# Fitting a nanobody to an acyl carrier protein

Our target was an acyl carrier protein from Streptosporangiaceae, or possibly one domain of it.

Target sequence: MNTAVHPKIAAILRRIGQLPESTEITPGQKLQDDLGIDSLKLIDVVVNVEEELGVVLDDEDIHGFGTVGDIDRYVAGLTGS

Starting nanobody: QVQLQESGGGLVQAGGSLRLSCAKSGRSYRVLTMGWFRQAPGKEREFVAAIDGYFGGTNYADSVKGRFTILRDKGMNTAYLQMNSLEPEDTAVYYCAALMVSRTTMEVDLFWGQGTQVTVSS

Computed backbone of the complex, before any changes:
């Protein structure tokens, strides 16, 4: 079972969600309902992911993100990591 | 640049239906919210409906609840307003509006379409 989220993605989510540094970030967590990531915060997450990981996320695919795992898996597909 | 292009307006009998569309063009902004306002002659522009760009939450004016449905495509490039059970009071110019975030500055701006006339005859 893959419970690890890319460390940079987890850090971005904690920072933007204003969550304690000790907060465990897992793939099953819901962005809005569990982490308090509203639409503006999600855009901020996307921008930070693009900058820190050197990727470009397709707007059409971002609209399908509901969980942490959706972001993590999508970015992993782009980077091969 | 970013443009909003509306379509689907026209003349319809009371009790009838219309579907409006609003297409966003350009890549410099991300859609946060897209929606519809309307303005009847001599009245202020009033909110009709909006849909959230990412999580799909919808909001409607009380006067249209149960009759109008706002929809979007997957990529939030197009929003639709399905208008059922139309009444003469729904006669207005309908404007698409989108609250968008700049990709480069994170600046939030409000954009408007040109408007499309909806006329409901009795």
């Amino acid at each position: 079972m893959n419970t690890a989220v890319h460390p940079k993605i987890a850090a971005i989510l904690r920072r933007i969600g204003q969550l304690p540094e000790s907060t465990e970030i897992t793939p099953g967590q819901k962005l809005q309902d569990d982490l308090g990531i509203d639409s503006l915060k999600l855009i901020d997450v996307v921008v930070n992911v693009e900058e820190e990981l050197g990727v470009v996320l397709d707007d059409e695919d971002i609209h399908g993100f509901g969980t942490v795992g959706d972001i993590d898996r999508y970015v992993a597909g782009l980077t091969g990591s | 640049q970013v443009q909003l292009q509306e379509s689907g307006g026209g003349l319809v009998q009371a009790g009838g239906s219309l579907r409006l569309s609003c297409a966003k063009s350009g890549r410099s902004y991300r859609v946060l919210t897209m929606g519809w306002f309307r303005q009847a002659p001599g009245k202020e522009r009033e909110f009709v409906a909006a849909i959230d760009g990412y999580f799909g939450g919808t909001n409607y004016a009380d006067s249209v609840k149960g009759r109008f449905t706002i929809l979007r495509d997957k990529g939030m490039n197009t929003a639709y307003l399905q208008m059922n059970s139309l009444e003469p009071e729904d006669t207005a110019v309908y404007y698409c509006a989108a609250l968008m975030v700049s990709r480069t500055t994170m600046e939030v701006d409000l954009f408007w379409g040109q408007g499309t006339q909806v006329t409901v005859s009795s």

We will number each chain sequentially, without an antibody numbering scheme. The site was largely helical, with the target's hydrophobic Leu42, Ile43 and Ile62 lying among Ser39, His63 and the acidic Asp44, Glu50 and Asp59. The nanobody met it with all three CDR loops and a little framework.

Every structure and every shift in binding came from computation, not experiment. At each step, a script mutated the best nanobody so far, which we will call the working design.

## 1. p.Val101Lys

With p.Val101Lys applied, predicted binding fell sharply. Val101 in CDR3 had rested against the target's Ile43, and the lysine variant could not be placed reliably. A charge was probably unwelcome on that hydrophobic surface.

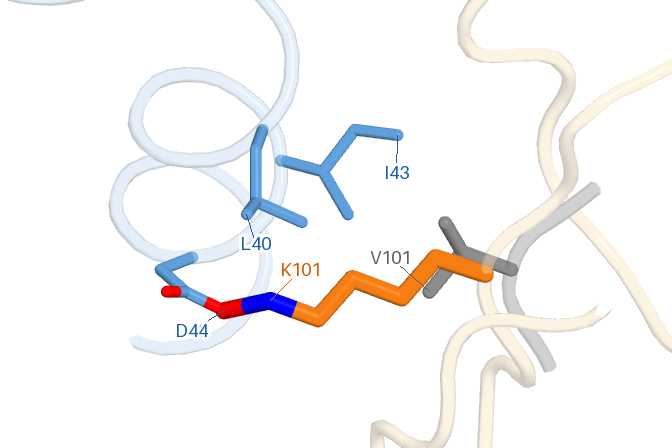
The p.Val101Lys mutation near target Leu40, Ile43 and Asp44, with the old side chain gray, the new one orange and target residues blue. These views use one predicted model apiece and draw its polar contacts as dashes; only those that persist from model to model count as bonds in the text.

## 2. p.Tyr54Met + p.Phe55Ser

In the p.Tyr54Met + p.Phe55Ser variant, predicted recognition was far poorer than in the working design. In CDR2, Tyr54 had covered target Ser39, Leu42, Ile43, Ile62 and His63, while Phe55 reached target Leu31, Gln32, Asp38, Ser39 and Leu42. No trustworthy complex emerged, plausibly because so much aromatic surface vanished at once.

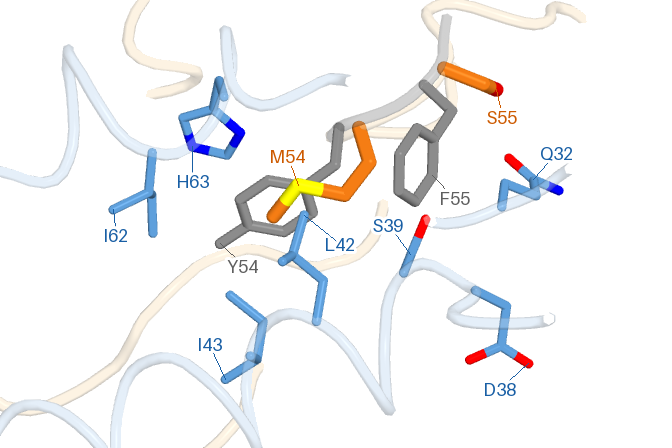
The p.Tyr54Met + p.Phe55Ser pair beside target Gln32, Ser39, Leu42 and Ile62.

## 3. p.Leu32Tyr + p.Tyr54Trp

The pair p.Leu32Tyr + p.Tyr54Trp was likely a major setback. Leu32 in CDR1 had sat against target Ser39, Leu40 and Ile43, sharing surface with the binder's Tyr54. Enlarging both left the binding mode uncertain, perhaps through crowding, though neither could be blamed individually.

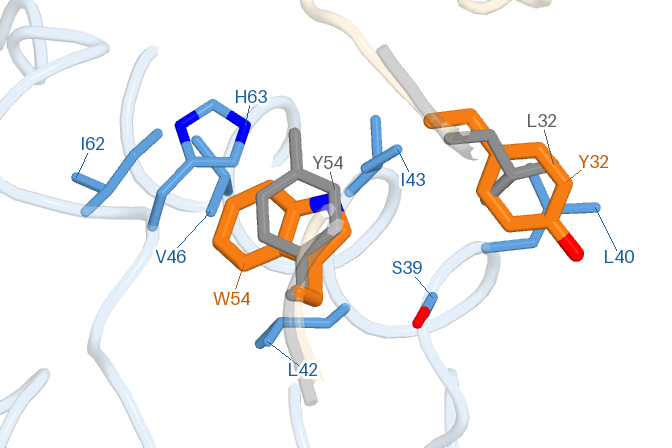
The p.Leu32Tyr + p.Tyr54Trp pair near target Ser39, Leu40, Ile43 and His63.

## 4. p.Tyr54Ile

When p.Tyr54Ile was applied, computed binding went down. Isoleucine kept target Ser39, Leu42 and Ile62 but missed Ile43 and His63, and the binder's Gly75 lost its backbone hydrogen bond to His63. Spanning this patch apparently took the breadth of a ring.

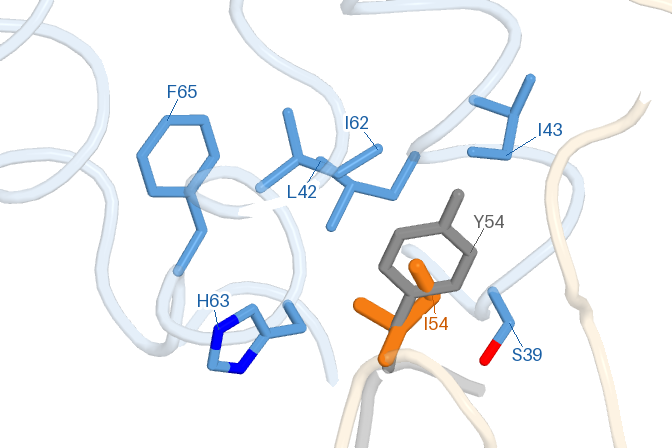
The p.Tyr54Ile mutation facing target Ser39, Leu42, Ile43, Ile62 and His63.

## 5. p.Arg30Ile

In the p.Arg30Ile variant, modelled recognition improved, and this became the working design. Arg30 in CDR1 had touched target Ile43 and formed salt bridges with Glu50 and Asp59. Isoleucine kept Ile43 and added Ile62.

Other binder residues took up the charges: Lys24 paired with Asp59, while Arg103 paired with Glu50 and hydrogen-bonded to the target's Leu57 backbone. The design seemed to gain hydrophobic packing while keeping the acids satisfied.

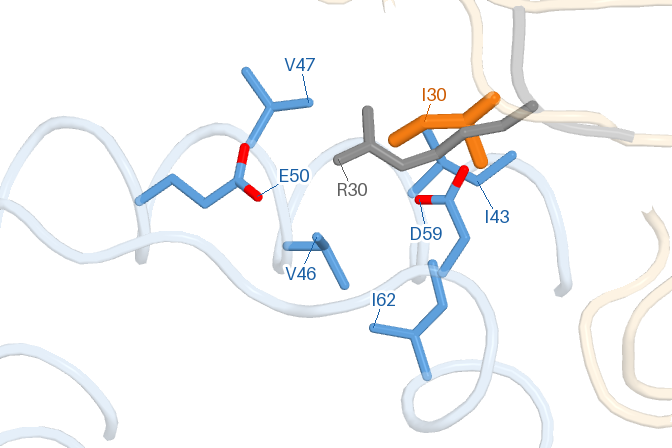
The p.Arg30Ile mutation among target Ile43, Glu50, Asp59 and Ile62.

## 6. p.Val31Ser

The mutation p.Val31Ser was likely a setback. Valine and serine at this CDR1 position both only grazed target Ile43 and His63, so the contacts did not explain the decline.

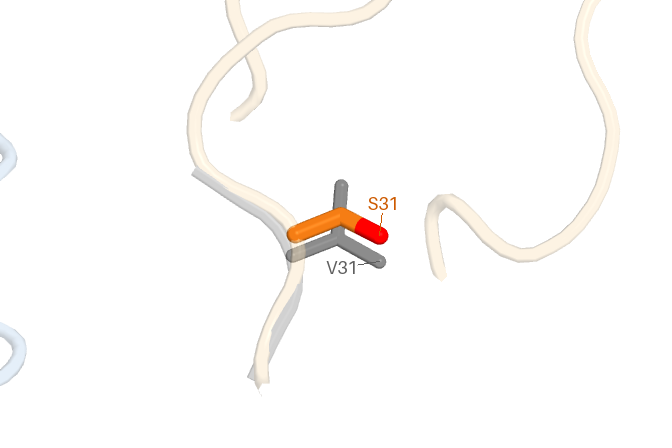
The p.Val31Ser mutation, with no target residue near enough to draw.

## 7. p.Gly53Ala + p.Phe55Arg

With p.Gly53Ala + p.Phe55Arg, expected binding dropped steeply. Position 53 in CDR2 traded its backbone hydrogen bond to target His63 for simple packing. Arg55 hydrogen-bonded to target Gln32 but abandoned the phenylalanine's hold on Asp38, Ser39 and Leu42. The binder's Asp52 also lost its hydrogen bond to Ser39, suggesting that the pair unseated the loop.

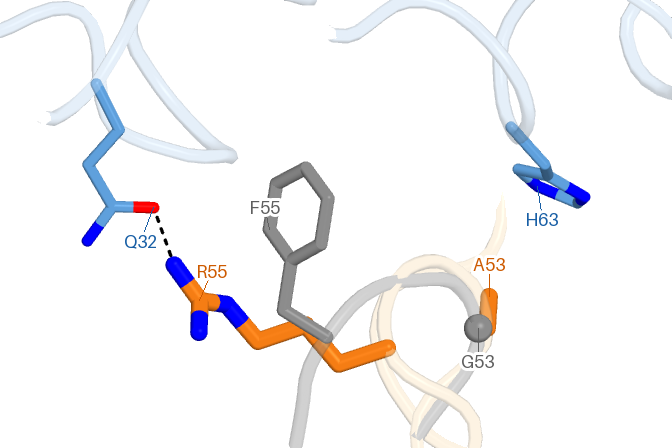
The p.Gly53Ala + p.Phe55Arg pair near target Gln32 and His63, with the old binder laid onto the new pose.

## 8. p.Phe55Asn

In the p.Phe55Asn variant, predicted recognition was much poorer. Asparagine made no lasting contact where phenylalanine had covered target Gln32, Asp38, Ser39 and Leu42. A new backbone hydrogen bond from the binder's Val31 to target His63 did not compensate. This lone mutation argued that the large hydrophobic ring mattered in itself.

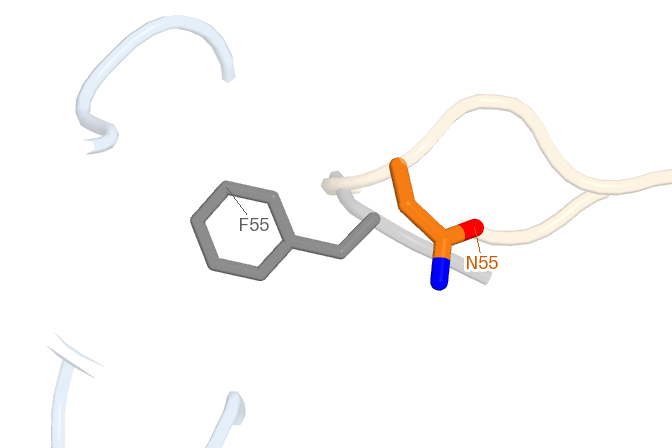
The p.Phe55Asn mutation, with the old binder laid onto the new pose and no target residue near enough to draw.

## 9. p.Val31Ala + p.Val108Trp

The pair p.Val31Ala + p.Val108Trp was likely a severe setback, with no dependable pose. Val31 had only skimmed target Ile43 and His63, as Val108 in CDR3 had skimmed target Leu40. Such light contacts explained little, though a bulky tryptophan might have disturbed its loop.

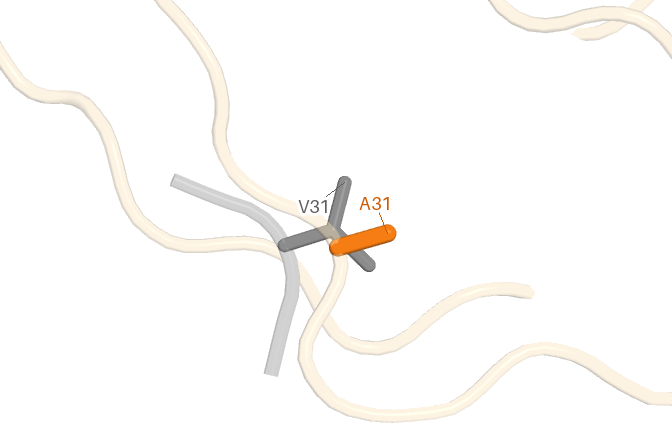
The p.Val31Ala mutation, with no target residue within drawing range.

## 10. p.Arg103Leu

Once p.Arg103Leu was applied, modelled binding fell a long way, and the pose became doubtful. Arg103 in CDR3 had formed salt bridges with target Glu50 and Asp59 and a hydrogen bond to the Leu57 backbone. Leucine's side chain could supply none of these, which probably accounted for the loss.

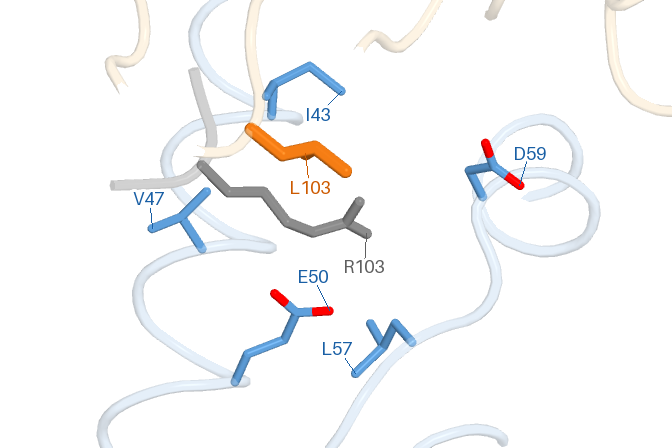
The p.Arg103Leu mutation near target Glu50, Leu57 and Asp59.

## 11. p.Ile30Leu

In the p.Ile30Leu variant, computed recognition was poorer. Leucine kept target Ile43 and Ile62 and added Asp59, but the binder's Lys24 lost its salt bridge to Asp59 and its Leu32 slipped off Ile43. Shape evidently counted here, along with hydrophobicity.

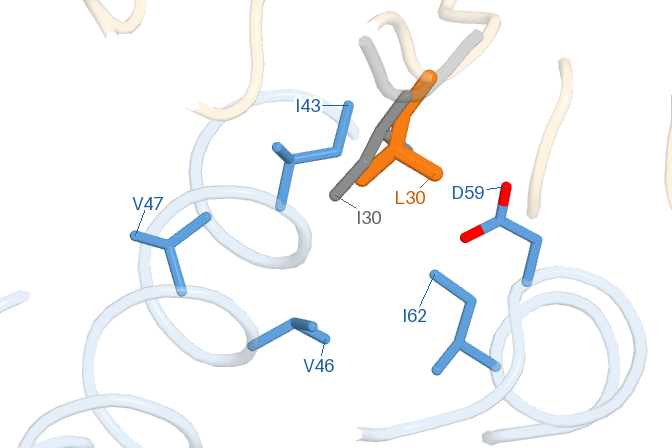
The p.Ile30Leu mutation among target Ile43, Asp59 and Ile62.

## 12. p.Ile30Arg + p.Val31Pro

The pair p.Ile30Arg + p.Val31Pro was likely a loss. Arginine regained target Asp59 but left Ile62, and proline held no persistent contact. Although the binder's Phe55 picked up target Leu31, the polar contacts that Lys24 and Arg103 had gained in step 5 disappeared. Reversing that step was a plausible cause, but proline may have contributed.

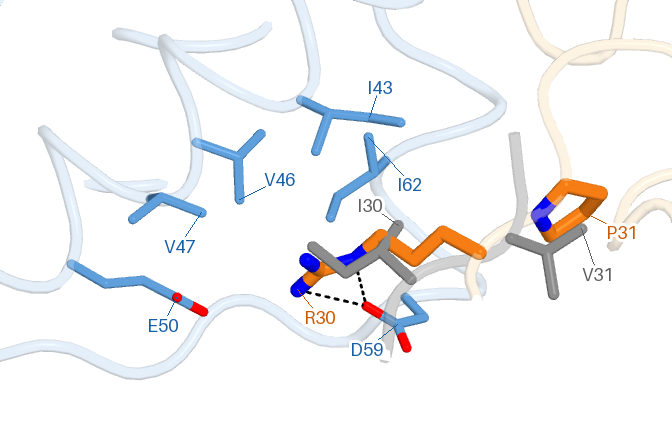
The p.Ile30Arg + p.Val31Pro pair near target Ile43, Glu50, Asp59 and Ile62.

## 13. p.Tyr29Arg + p.Ile30Phe + p.Tyr54Phe

With p.Tyr29Arg + p.Ile30Phe + p.Tyr54Phe, predicted binding went up, and all three were carried forward. Position 29 in CDR1 still only brushed target Asp59. Phe30 kept target Ile43 and Ile62 and extended to Val46 and Asp59. Phe54 preserved tyrosine's contacts, so the hydroxyl looked dispensable.

Elsewhere in the binder, Asn77 gained packing and a hydrogen bond with target Glu60, Phe55 exchanged packing on target Ser39 for Leu31, and Lys24 and Arg103 let go of Asp59. The broader reach of Phe30 was an attractive explanation, but no variant isolated it.

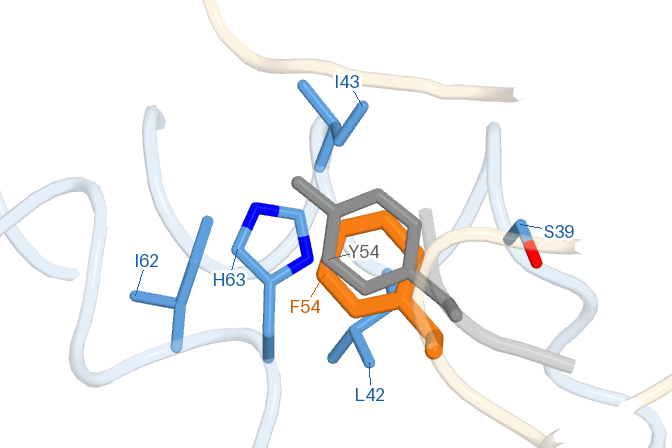
The p.Tyr54Phe mutation against target Ser39, Leu42, Ile43, Ile62 and His63.

## 14. p.Ser28Gly

In the p.Ser28Gly variant, expected recognition about equalled that of the working design. Serine in CDR1 had made no stable contact, whereas glycine's backbone hydrogen-bonded to target Asp59, and the binder's Arg103 recovered its salt bridge there. Glycine's flexibility may have offset those gains, and serine stayed.

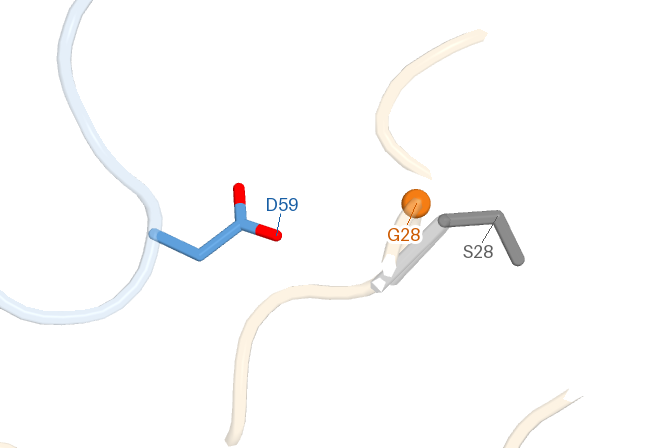
The p.Ser28Gly mutation beside target Asp59.

## 15. p.Leu99Asp

The mutation p.Leu99Asp was likely a wash. Neither residue at this CDR3 position engaged the target consistently, which probably explained why the charge was tolerated. Leucine stayed.

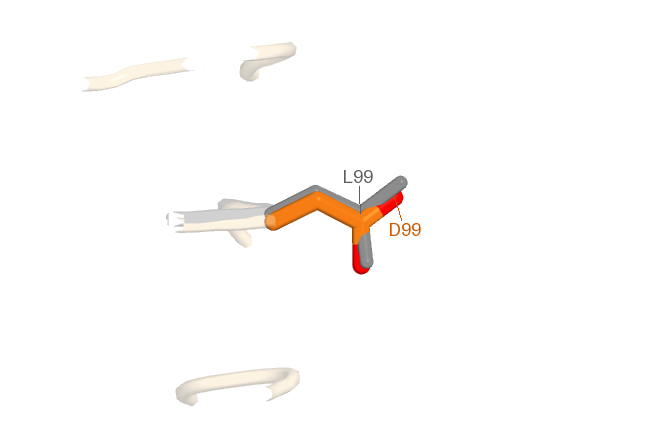
The p.Leu99Asp mutation, with no target residue close enough to show.

## 16. p.Val31Ser + p.Leu110Ile

When p.Val31Ser + p.Leu110Ile was applied, computed binding rose, giving a new working design. Where valine had only grazed the target, Ser31 hydrogen-bonded to target Asp59 through backbone and side chain. Position 110 in CDR3 still made no sustained contact. The binder's Lys24 regained Asp59 and its Phe30 reached target Val47, although Asn77 lost its packing on Glu60.

Recall that serine had hurt the prediction in step 6. The mutations from step 13 may have repositioned it, or Ile110 may have helped indirectly.

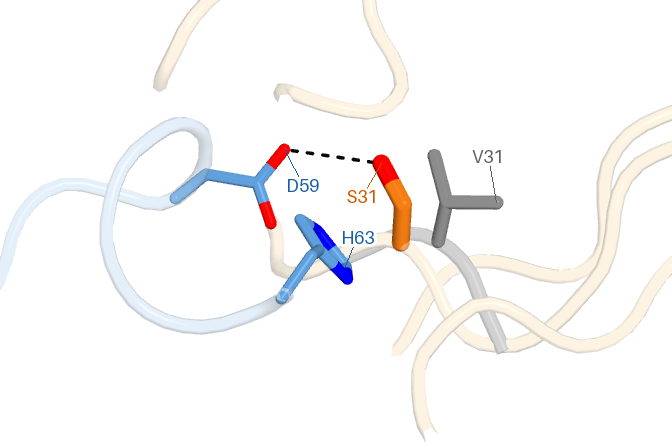
The p.Val31Ser mutation near target Asp59 and His63.

## 17. p.Arg29Ser + p.Phe54Ile + p.Phe55His

In the p.Arg29Ser + p.Phe54Ile + p.Phe55His variant, predicted recognition was far poorer. Position 29 remained marginal, Ile54 lost target Ile62 and His63, and His55 gave up target Leu42 while hydrogen-bonding to Gln32 and the Ile37 backbone.

Elsewhere, the binder's Lys24 and Arg27 lost salt bridges and Phe30 left target Val46, despite new contacts from Phe30, Val101 and Arg103. As in steps 4 and 8, reduced hydrophobic coverage by CDR2 was a reasonable suspect.

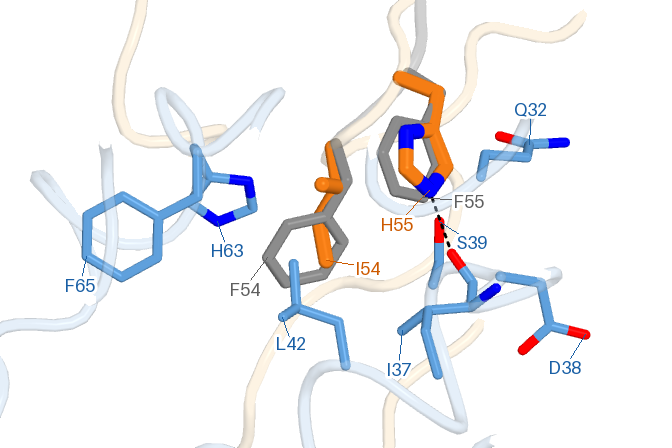
The p.Phe54Ile + p.Phe55His pair near target Gln32, Ile37, Leu42 and His63.

## What this target wanted

The best design came from step 16. It carried p.Tyr29Arg + p.Arg30Phe + p.Val31Ser + p.Tyr54Phe + p.Leu110Ile, had a confidently modelled interface, and was predicted to bind far better than the starting nanobody.

Final nanobody: QVQLQESGGGLVQAGGSLRLSCAKSGRSRFSLTMGWFRQAPGKEREFVAAIDGFFGGTNYADSVKGRFTILRDKGMNTAYLQMNSLEPEDTAVYYCAALMVSRTTMEVDIFWGQGTQVTVSS

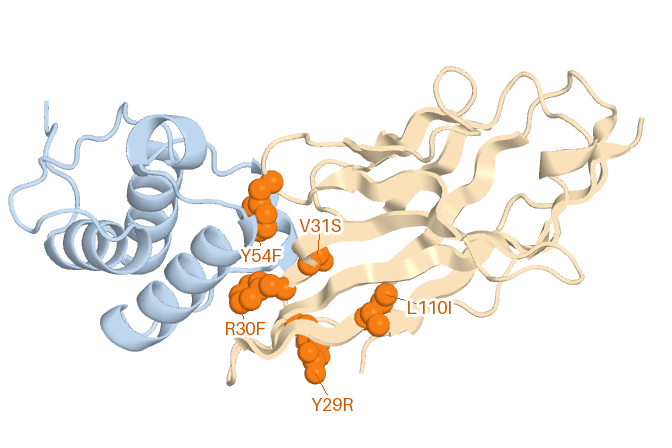
The whole final complex, with the target pale blue, the binder pale orange and side chains that differ from the start as orange spheres.

The predictions favored a hydrophobic center built around target Ile43. That meant a well-fitting nonpolar side chain at binder position 30, phenylalanine in the best design, supported by Leu32, Val101 and Met106. In CDR2, they favored phenylalanine or tyrosine at 54 and phenylalanine at 55 over target Leu42, with Asp52 and Gly53 hydrogen-bonding to target Ser39 and His63.

Around the acidic rim, they favored complementary partners, most clearly Arg103 for target Glu50. The binder's Lys24, Arg27 and Asn77 served target Asp59, Asp58 and Glu60, respectively, while Ser31 reached Asp59 only in the later design.

They argued against a positive charge at binder position 101, removing the charge at 103, replacing the rings at 54 or 55 with aliphatic or polar side chains, and enlarging 32 and 54 together.